# Side-chain replacements in a nanobody against a DIX domain-containing protein

The target is a DIX domain-containing protein from Bilateria.

Target sequence: MGSETEVTYFFCGEEIPYRRRMKTHSLTLGHFKEQLRKKGHYRYYFKRASDEFQCGAVFEEVLDDSSVLPRYQGKILGKVERMD

Starting nanobody, numbered sequentially along the chain: EVQLAESGGGLVEPGGSLRLSCAASGRTISDMIMGWGRQAPGKQRELVATISYDGDTSYVDSVKGRFTISRDNAKNTVYLQMNSLKPEDTAVYYCNAGWFDGDGDGFRSWGQGTQVTVSS

All structures and outcomes here are computed predictions, and none comes from an experiment.

## R to Y at position 108, S to H at position 109

Both positions lie in the binder's CDR3. R108 forms a salt bridge with target E52 and backbone hydrogen bonds with target F59 and E61, while S109 hydrogen-bonds to target Y45 and E61. With both replacements, predicted binding weakens sharply. The mutant has no reliable placement on the target. Two rings may crowd the paired backbones, though neither can be blamed alone. The starting design remains the baseline.

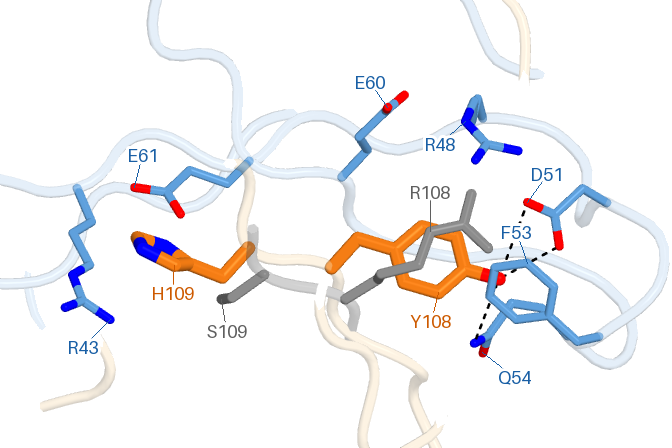
The replacements at 108 and 109 near target E60 and E61, with old side chains gray, new ones orange and target residues blue. Here and below, any dashes link polar atoms that lie close in one sampled model; the text goes by what most predictions agree on, which may be fewer bonds.

## I to Q at position 33, R to L at position 108

The binder's I33, in CDR1, has no lasting contact, while R108 pairs with target E52. With these replacements, the target is predicted to find a tighter partner. Q33 hydrogen-bonds to the backbone of target E52, and L108 gives up the salt bridge but keeps both backbone bonds. Binder W99 and W110 gain packing against target Y45 and E60 respectively, while binder S109 loses its bond to Y45. The salt bridge seems dispensable, but the credit cannot be divided. Both replacements enter the baseline.

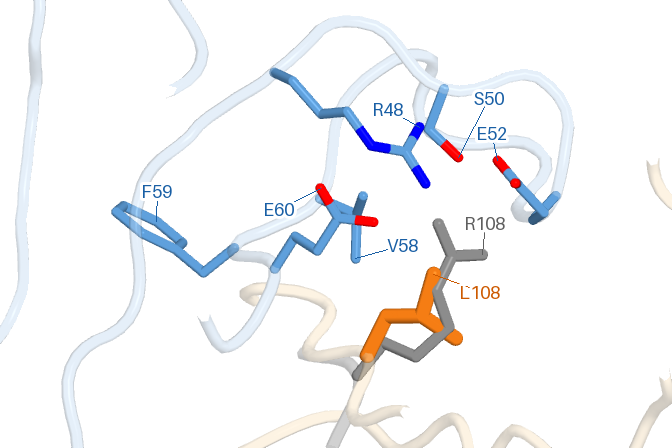
R to L at position 108, with target E52, V58, F59 and E60.

## G to A at position 106

G106, in the binder's CDR3, makes a backbone hydrogen bond with target F59. Alanine here is expected to strengthen the complex. The bond survives, and the new methyl group rests against target F53 and V58, probably covering nonpolar surface that glycine leaves bare. A106 is carried forward.

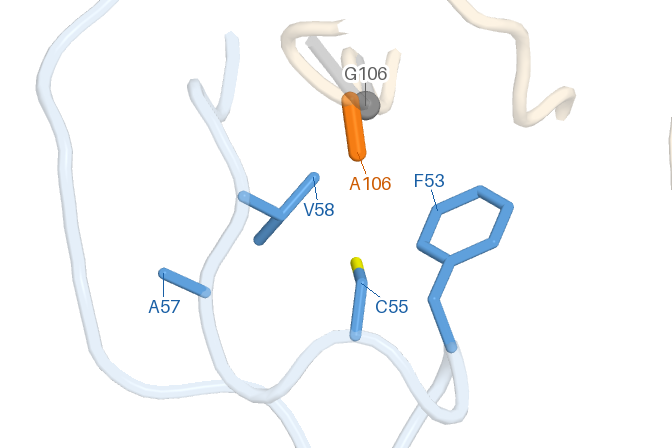
G to A at position 106, with target F53 and V58.

## L to N at position 108, S to Q at position 109

The binder's L108 lies against target E60 and pairs with the backbone of F59 and E61, while S109 hydrogen-bonds and packs against target E61. In the model, these replacements appear to impair binding severely. No convincing complex emerges. Losing a nonpolar side chain or lengthening its small neighbor could each be responsible.

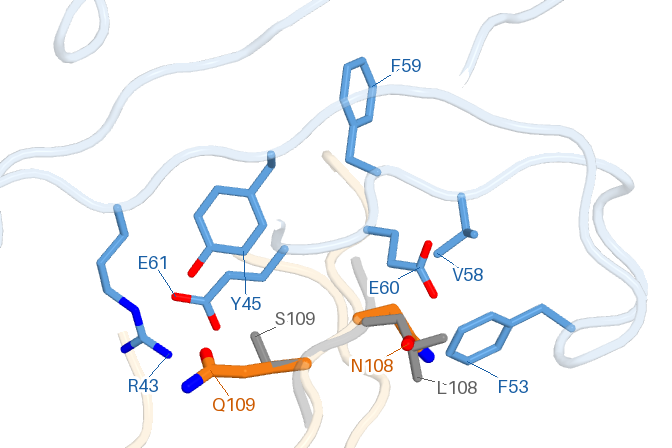
The replacements at 108 and 109, overlaid on the baseline pose, with target F59, E60 and E61.

## G to L at position 98

G98, in the binder's CDR3, only grazes target F53. With leucine here, predicted binding improves. L98 packs against that ring, as binder L47 and N96 now do too. Binder L108 gains contact with target V58, although binder A106 loses F53. Leucine likely completes a hydrophobic cluster around the phenylalanine, and it joins the baseline.

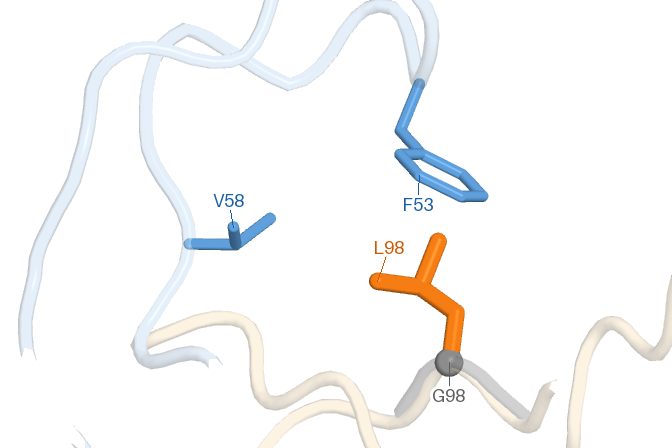
G to L at position 98, with target F53 and V58.

## L to N at position 98

The binder's L98 sits against target F53. If asparagine takes its place, the target is expected to find a looser partner. N98 still reaches the ring, but binder N96 loses F53 and binder W99 loses target Y45. A polar amide of similar size is presumably a poorer match for the aromatic surface. L98 stays.

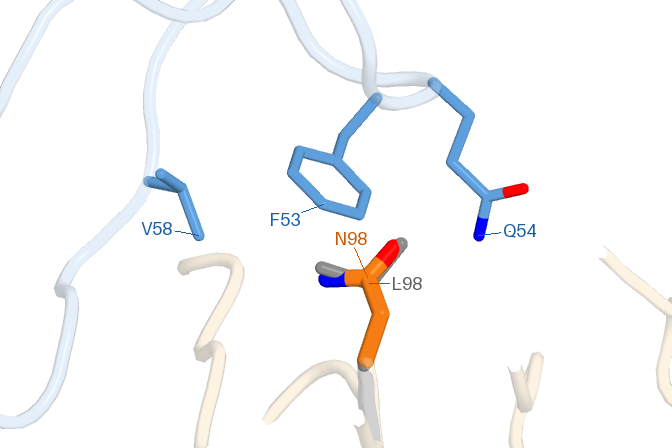
L to N at position 98, with target F53, Q54 and V58.

## L to W at position 108

The binder's L108 now nestles among target F53, V58 and E60, retaining its backbone bonds. Tryptophan here is expected to weaken the complex greatly. The mutant finds no dependable pose, which suggests that the indole is too large for this space.

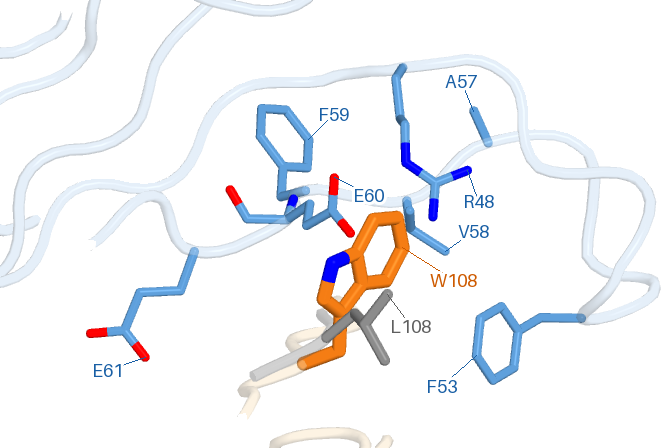
L to W at position 108, overlaid on the baseline pose, with target F53, V58 and E60.

## L to M at position 108

Methionine replaces the same binder leucine, between target F53, V58 and E60. It appears to impair modelled binding. M108 keeps all of leucine's contacts, yet binder E1 loses target R43 and binder N96 loses target F53. The flexible, unbranched chain may fill the site less snugly, so leucine is retained.

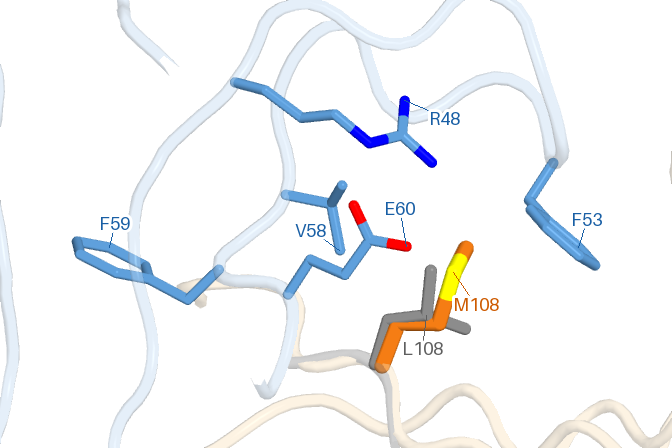
L to M at position 108, with target F53, V58 and E60.

## L to H at position 108

Here the binder's L108, which touches target F53, V58 and E60, gives way to an imidazole. With histidine, predicted binding weakens markedly. The binding mode becomes uncertain. A flat, polar ring probably suits neither the shape nor the largely nonpolar character of the site.

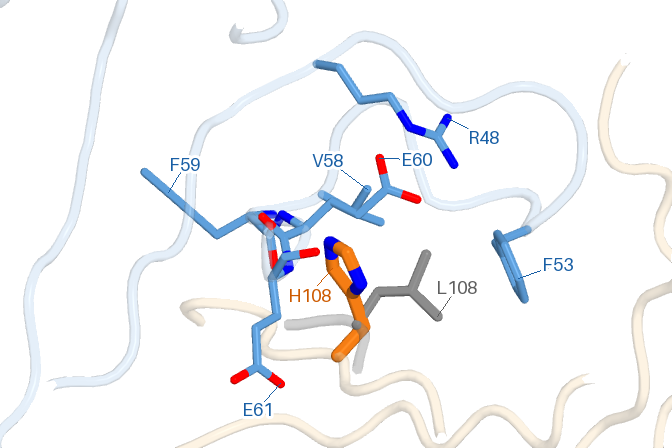
L to H at position 108, overlaid on the baseline pose, with target F53, V58 and E60.

## S to Y at position 109

The binder's S109 hydrogen-bonds to target E61. If tyrosine is introduced, the target is predicted to find a far looser partner. Y109 trades that bond for packing on target Y45, and binder L98 gains target C55. However, binder W99 loses Y45, and binder L108 loses its backbone bond to E61. The ring seems to disturb the backbone pairing, a cost the new packing does not repay.

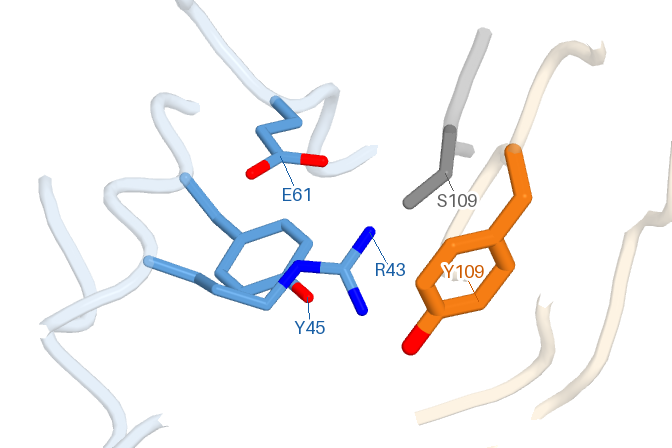
S to Y at position 109, with target R43, Y45 and E61.

## L to Y at position 108

Tyrosine now replaces the binder's L108 on its own, against target F53, V58 and E60. It is expected to weaken the complex substantially. Y108 preserves the local contacts, but the nanobody shifts: its E1 leaves target R43, and its L47 leaves target E52 and F53. Apparently the ring fits only at the expense of the wider interface.

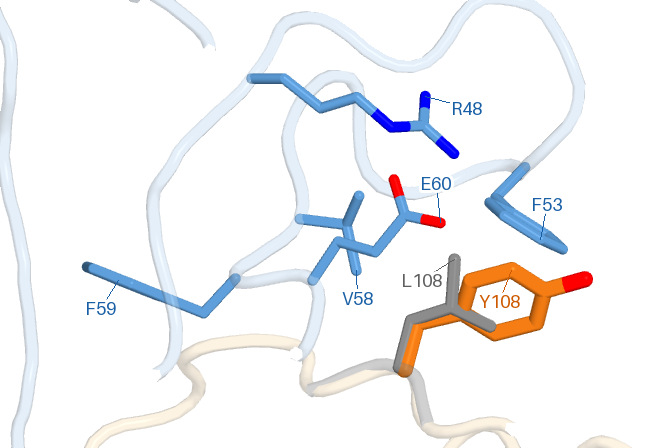
L to Y at position 108, with target F53, V58 and E60.

## L to R at position 108

This mutant restores the binder's original arginine where leucine meets target F53, V58 and E60. The reversion appears to impair predicted binding severely. No trustworthy pose results, although the starting design accommodates arginine. Context seems to matter: with L98 and A106 present, the site may be too crowded and nonpolar for a long, charged chain.

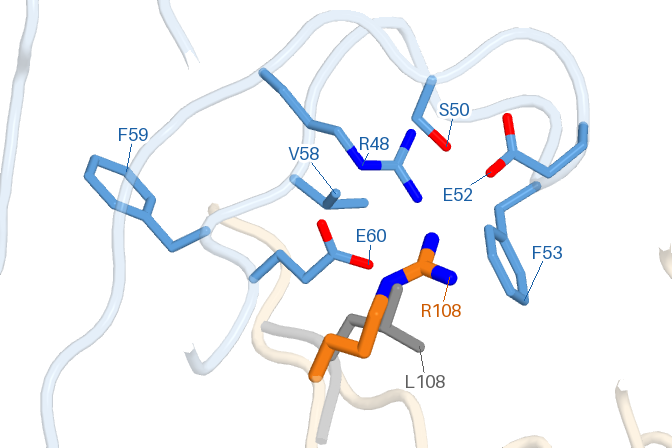
L to R at position 108, overlaid on the baseline pose, with target E52, F53 and V58.

## N to D at position 96, L to V at position 98

Both residues of the binder's CDR3 pack against target F53. With the two replacements, predicted binding weakens. V98 still touches the ring, but D96 has no persistent contact. Binder L47 loses F53, and binder L108 loses target V58. The added charge, the shorter side chain or both may loosen the cluster. The baseline is unchanged.

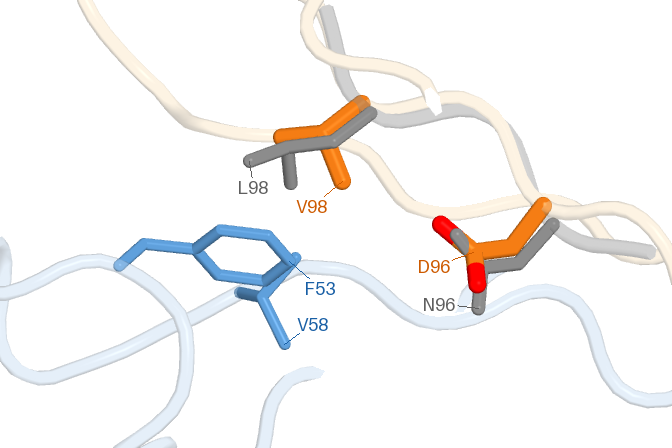
The replacements at 96 and 98, with target F53 and V58.

## L to E at position 98

The binder's L98 covers part of target F53. If glutamate is placed here, the target is expected to find a much looser partner. E98 still contacts the ring, but binder L47 and N96 no longer do. Burying a carboxylate against nonpolar surface is probably costly, and nearby target E52 may add repulsion.

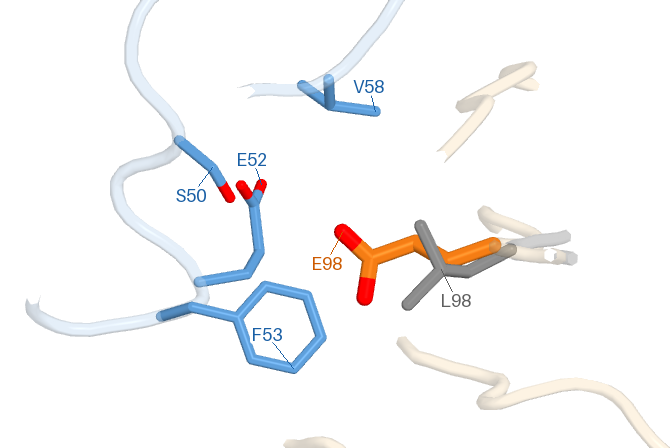
L to E at position 98, with target E52, F53 and V58.

## D to Q at position 101, L to R at position 108

D101, in the binder's CDR3, forms a salt bridge with target K79, while L108 packs among target F53, V58 and E60. Together, the replacements are expected to weaken the complex greatly. The mutant cannot be placed with confidence. Arginine alone already does this, so the pair says little about the value of the salt bridge.

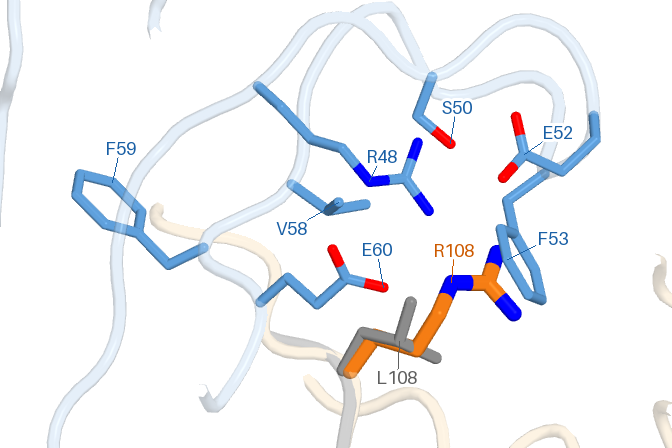
L to R at position 108, overlaid on the baseline pose, with target E52, F53 and V58.

## F to Y at position 100

F100, in the binder's CDR3, contacts target F53 in the starting design but now only brushes target C55. Tyrosine appears to have essentially no effect on predicted binding. Y100 makes the same glancing contact, so its hydroxyl probably has little to gain or disturb. The baseline keeps phenylalanine.

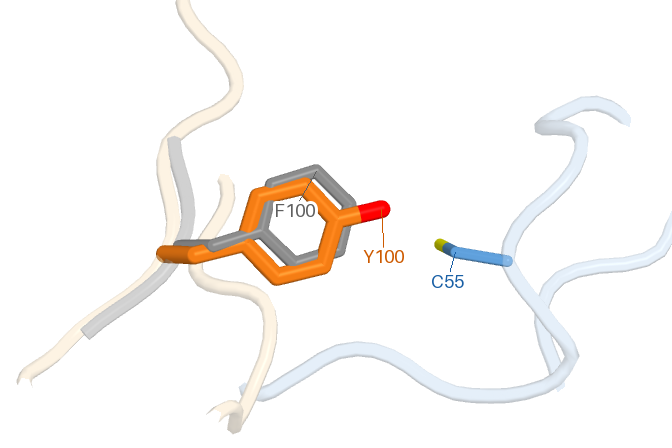
F to Y at position 100, with target C55.

## A to F at position 106

The binder's A106 rests on target V58 and bonds to the backbone of target F59. With phenylalanine, predicted binding weakens sharply. F106 keeps the bond but packs on target C55 instead, and the nanobody moves. Binder E1, N96 and D101 lose target R43, F53 and K79 respectively. There seems to be room for a methyl group but not for a ring.

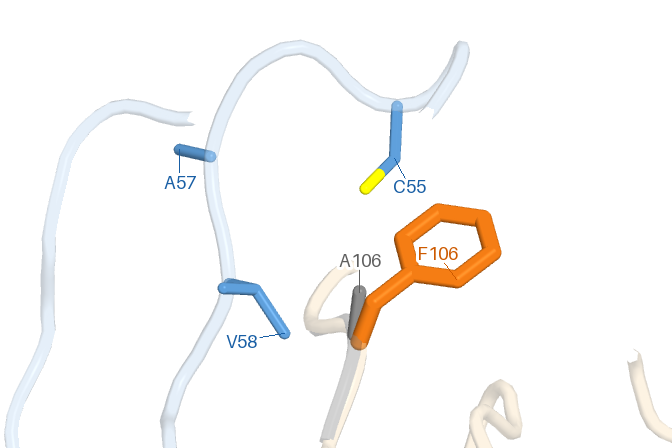
A to F at position 106, with target C55, A57 and V58.

## What the target wants from a binder

The best design carries I to Q at position 33, G to L at position 98, G to A at position 106 and R to L at position 108. It is predicted to bind far better than the starting nanobody, with a confidently modelled interface.

Final sequence: EVQLAESGGGLVEPGGSLRLSCAASGRTISDMQMGWGRQAPGKQRELVATISYDGDTSYVDSVKGRFTISRDNAKNTVYLQMNSLKPEDTAVYYCNALWFDGDGDAFLSWGQGTQVTVSS

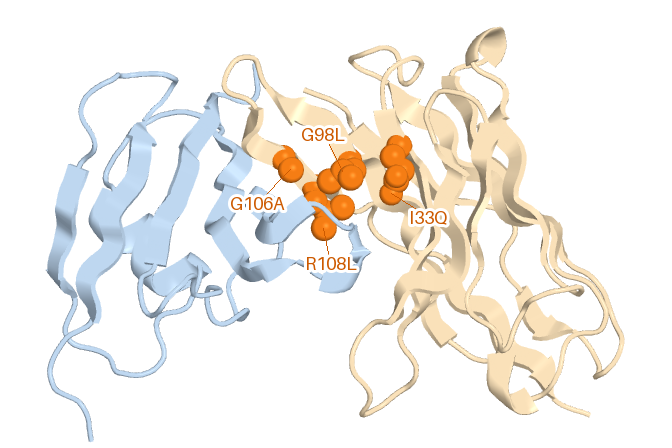
The final complex, with the target pale blue, the binder pale orange and the side chains that differ from the start as orange spheres.

The predictions favor a CDR3 whose backbone pairs with target F59 and E61 through binder positions 106 and 108. Beside that pairing, they favor well-fitted aliphatic side chains around target F53 and V58: leucine at 98 and 108, and alanine at 106. Binder L47 and N96 also border F53, and the small S109 supplies a hydrogen bond to target E61.

Other binder contacts appear in the final model but are not tested individually. W99 and F107 pack on target Y45, D101 and D105 form salt bridges with target K79, W110 engages target E60, and the N-terminus meets target R43. Q33 has no steady contact there, so its contribution is unclear, and position 100 accepts either phenylalanine or tyrosine.

The predictions disfavor rings at 106, 108 and 109, and polar or charged side chains at 98 and 108 once the hydrophobic cluster is in place. Even methionine falls short at 108, suggesting that shape matters as well as hydrophobicity.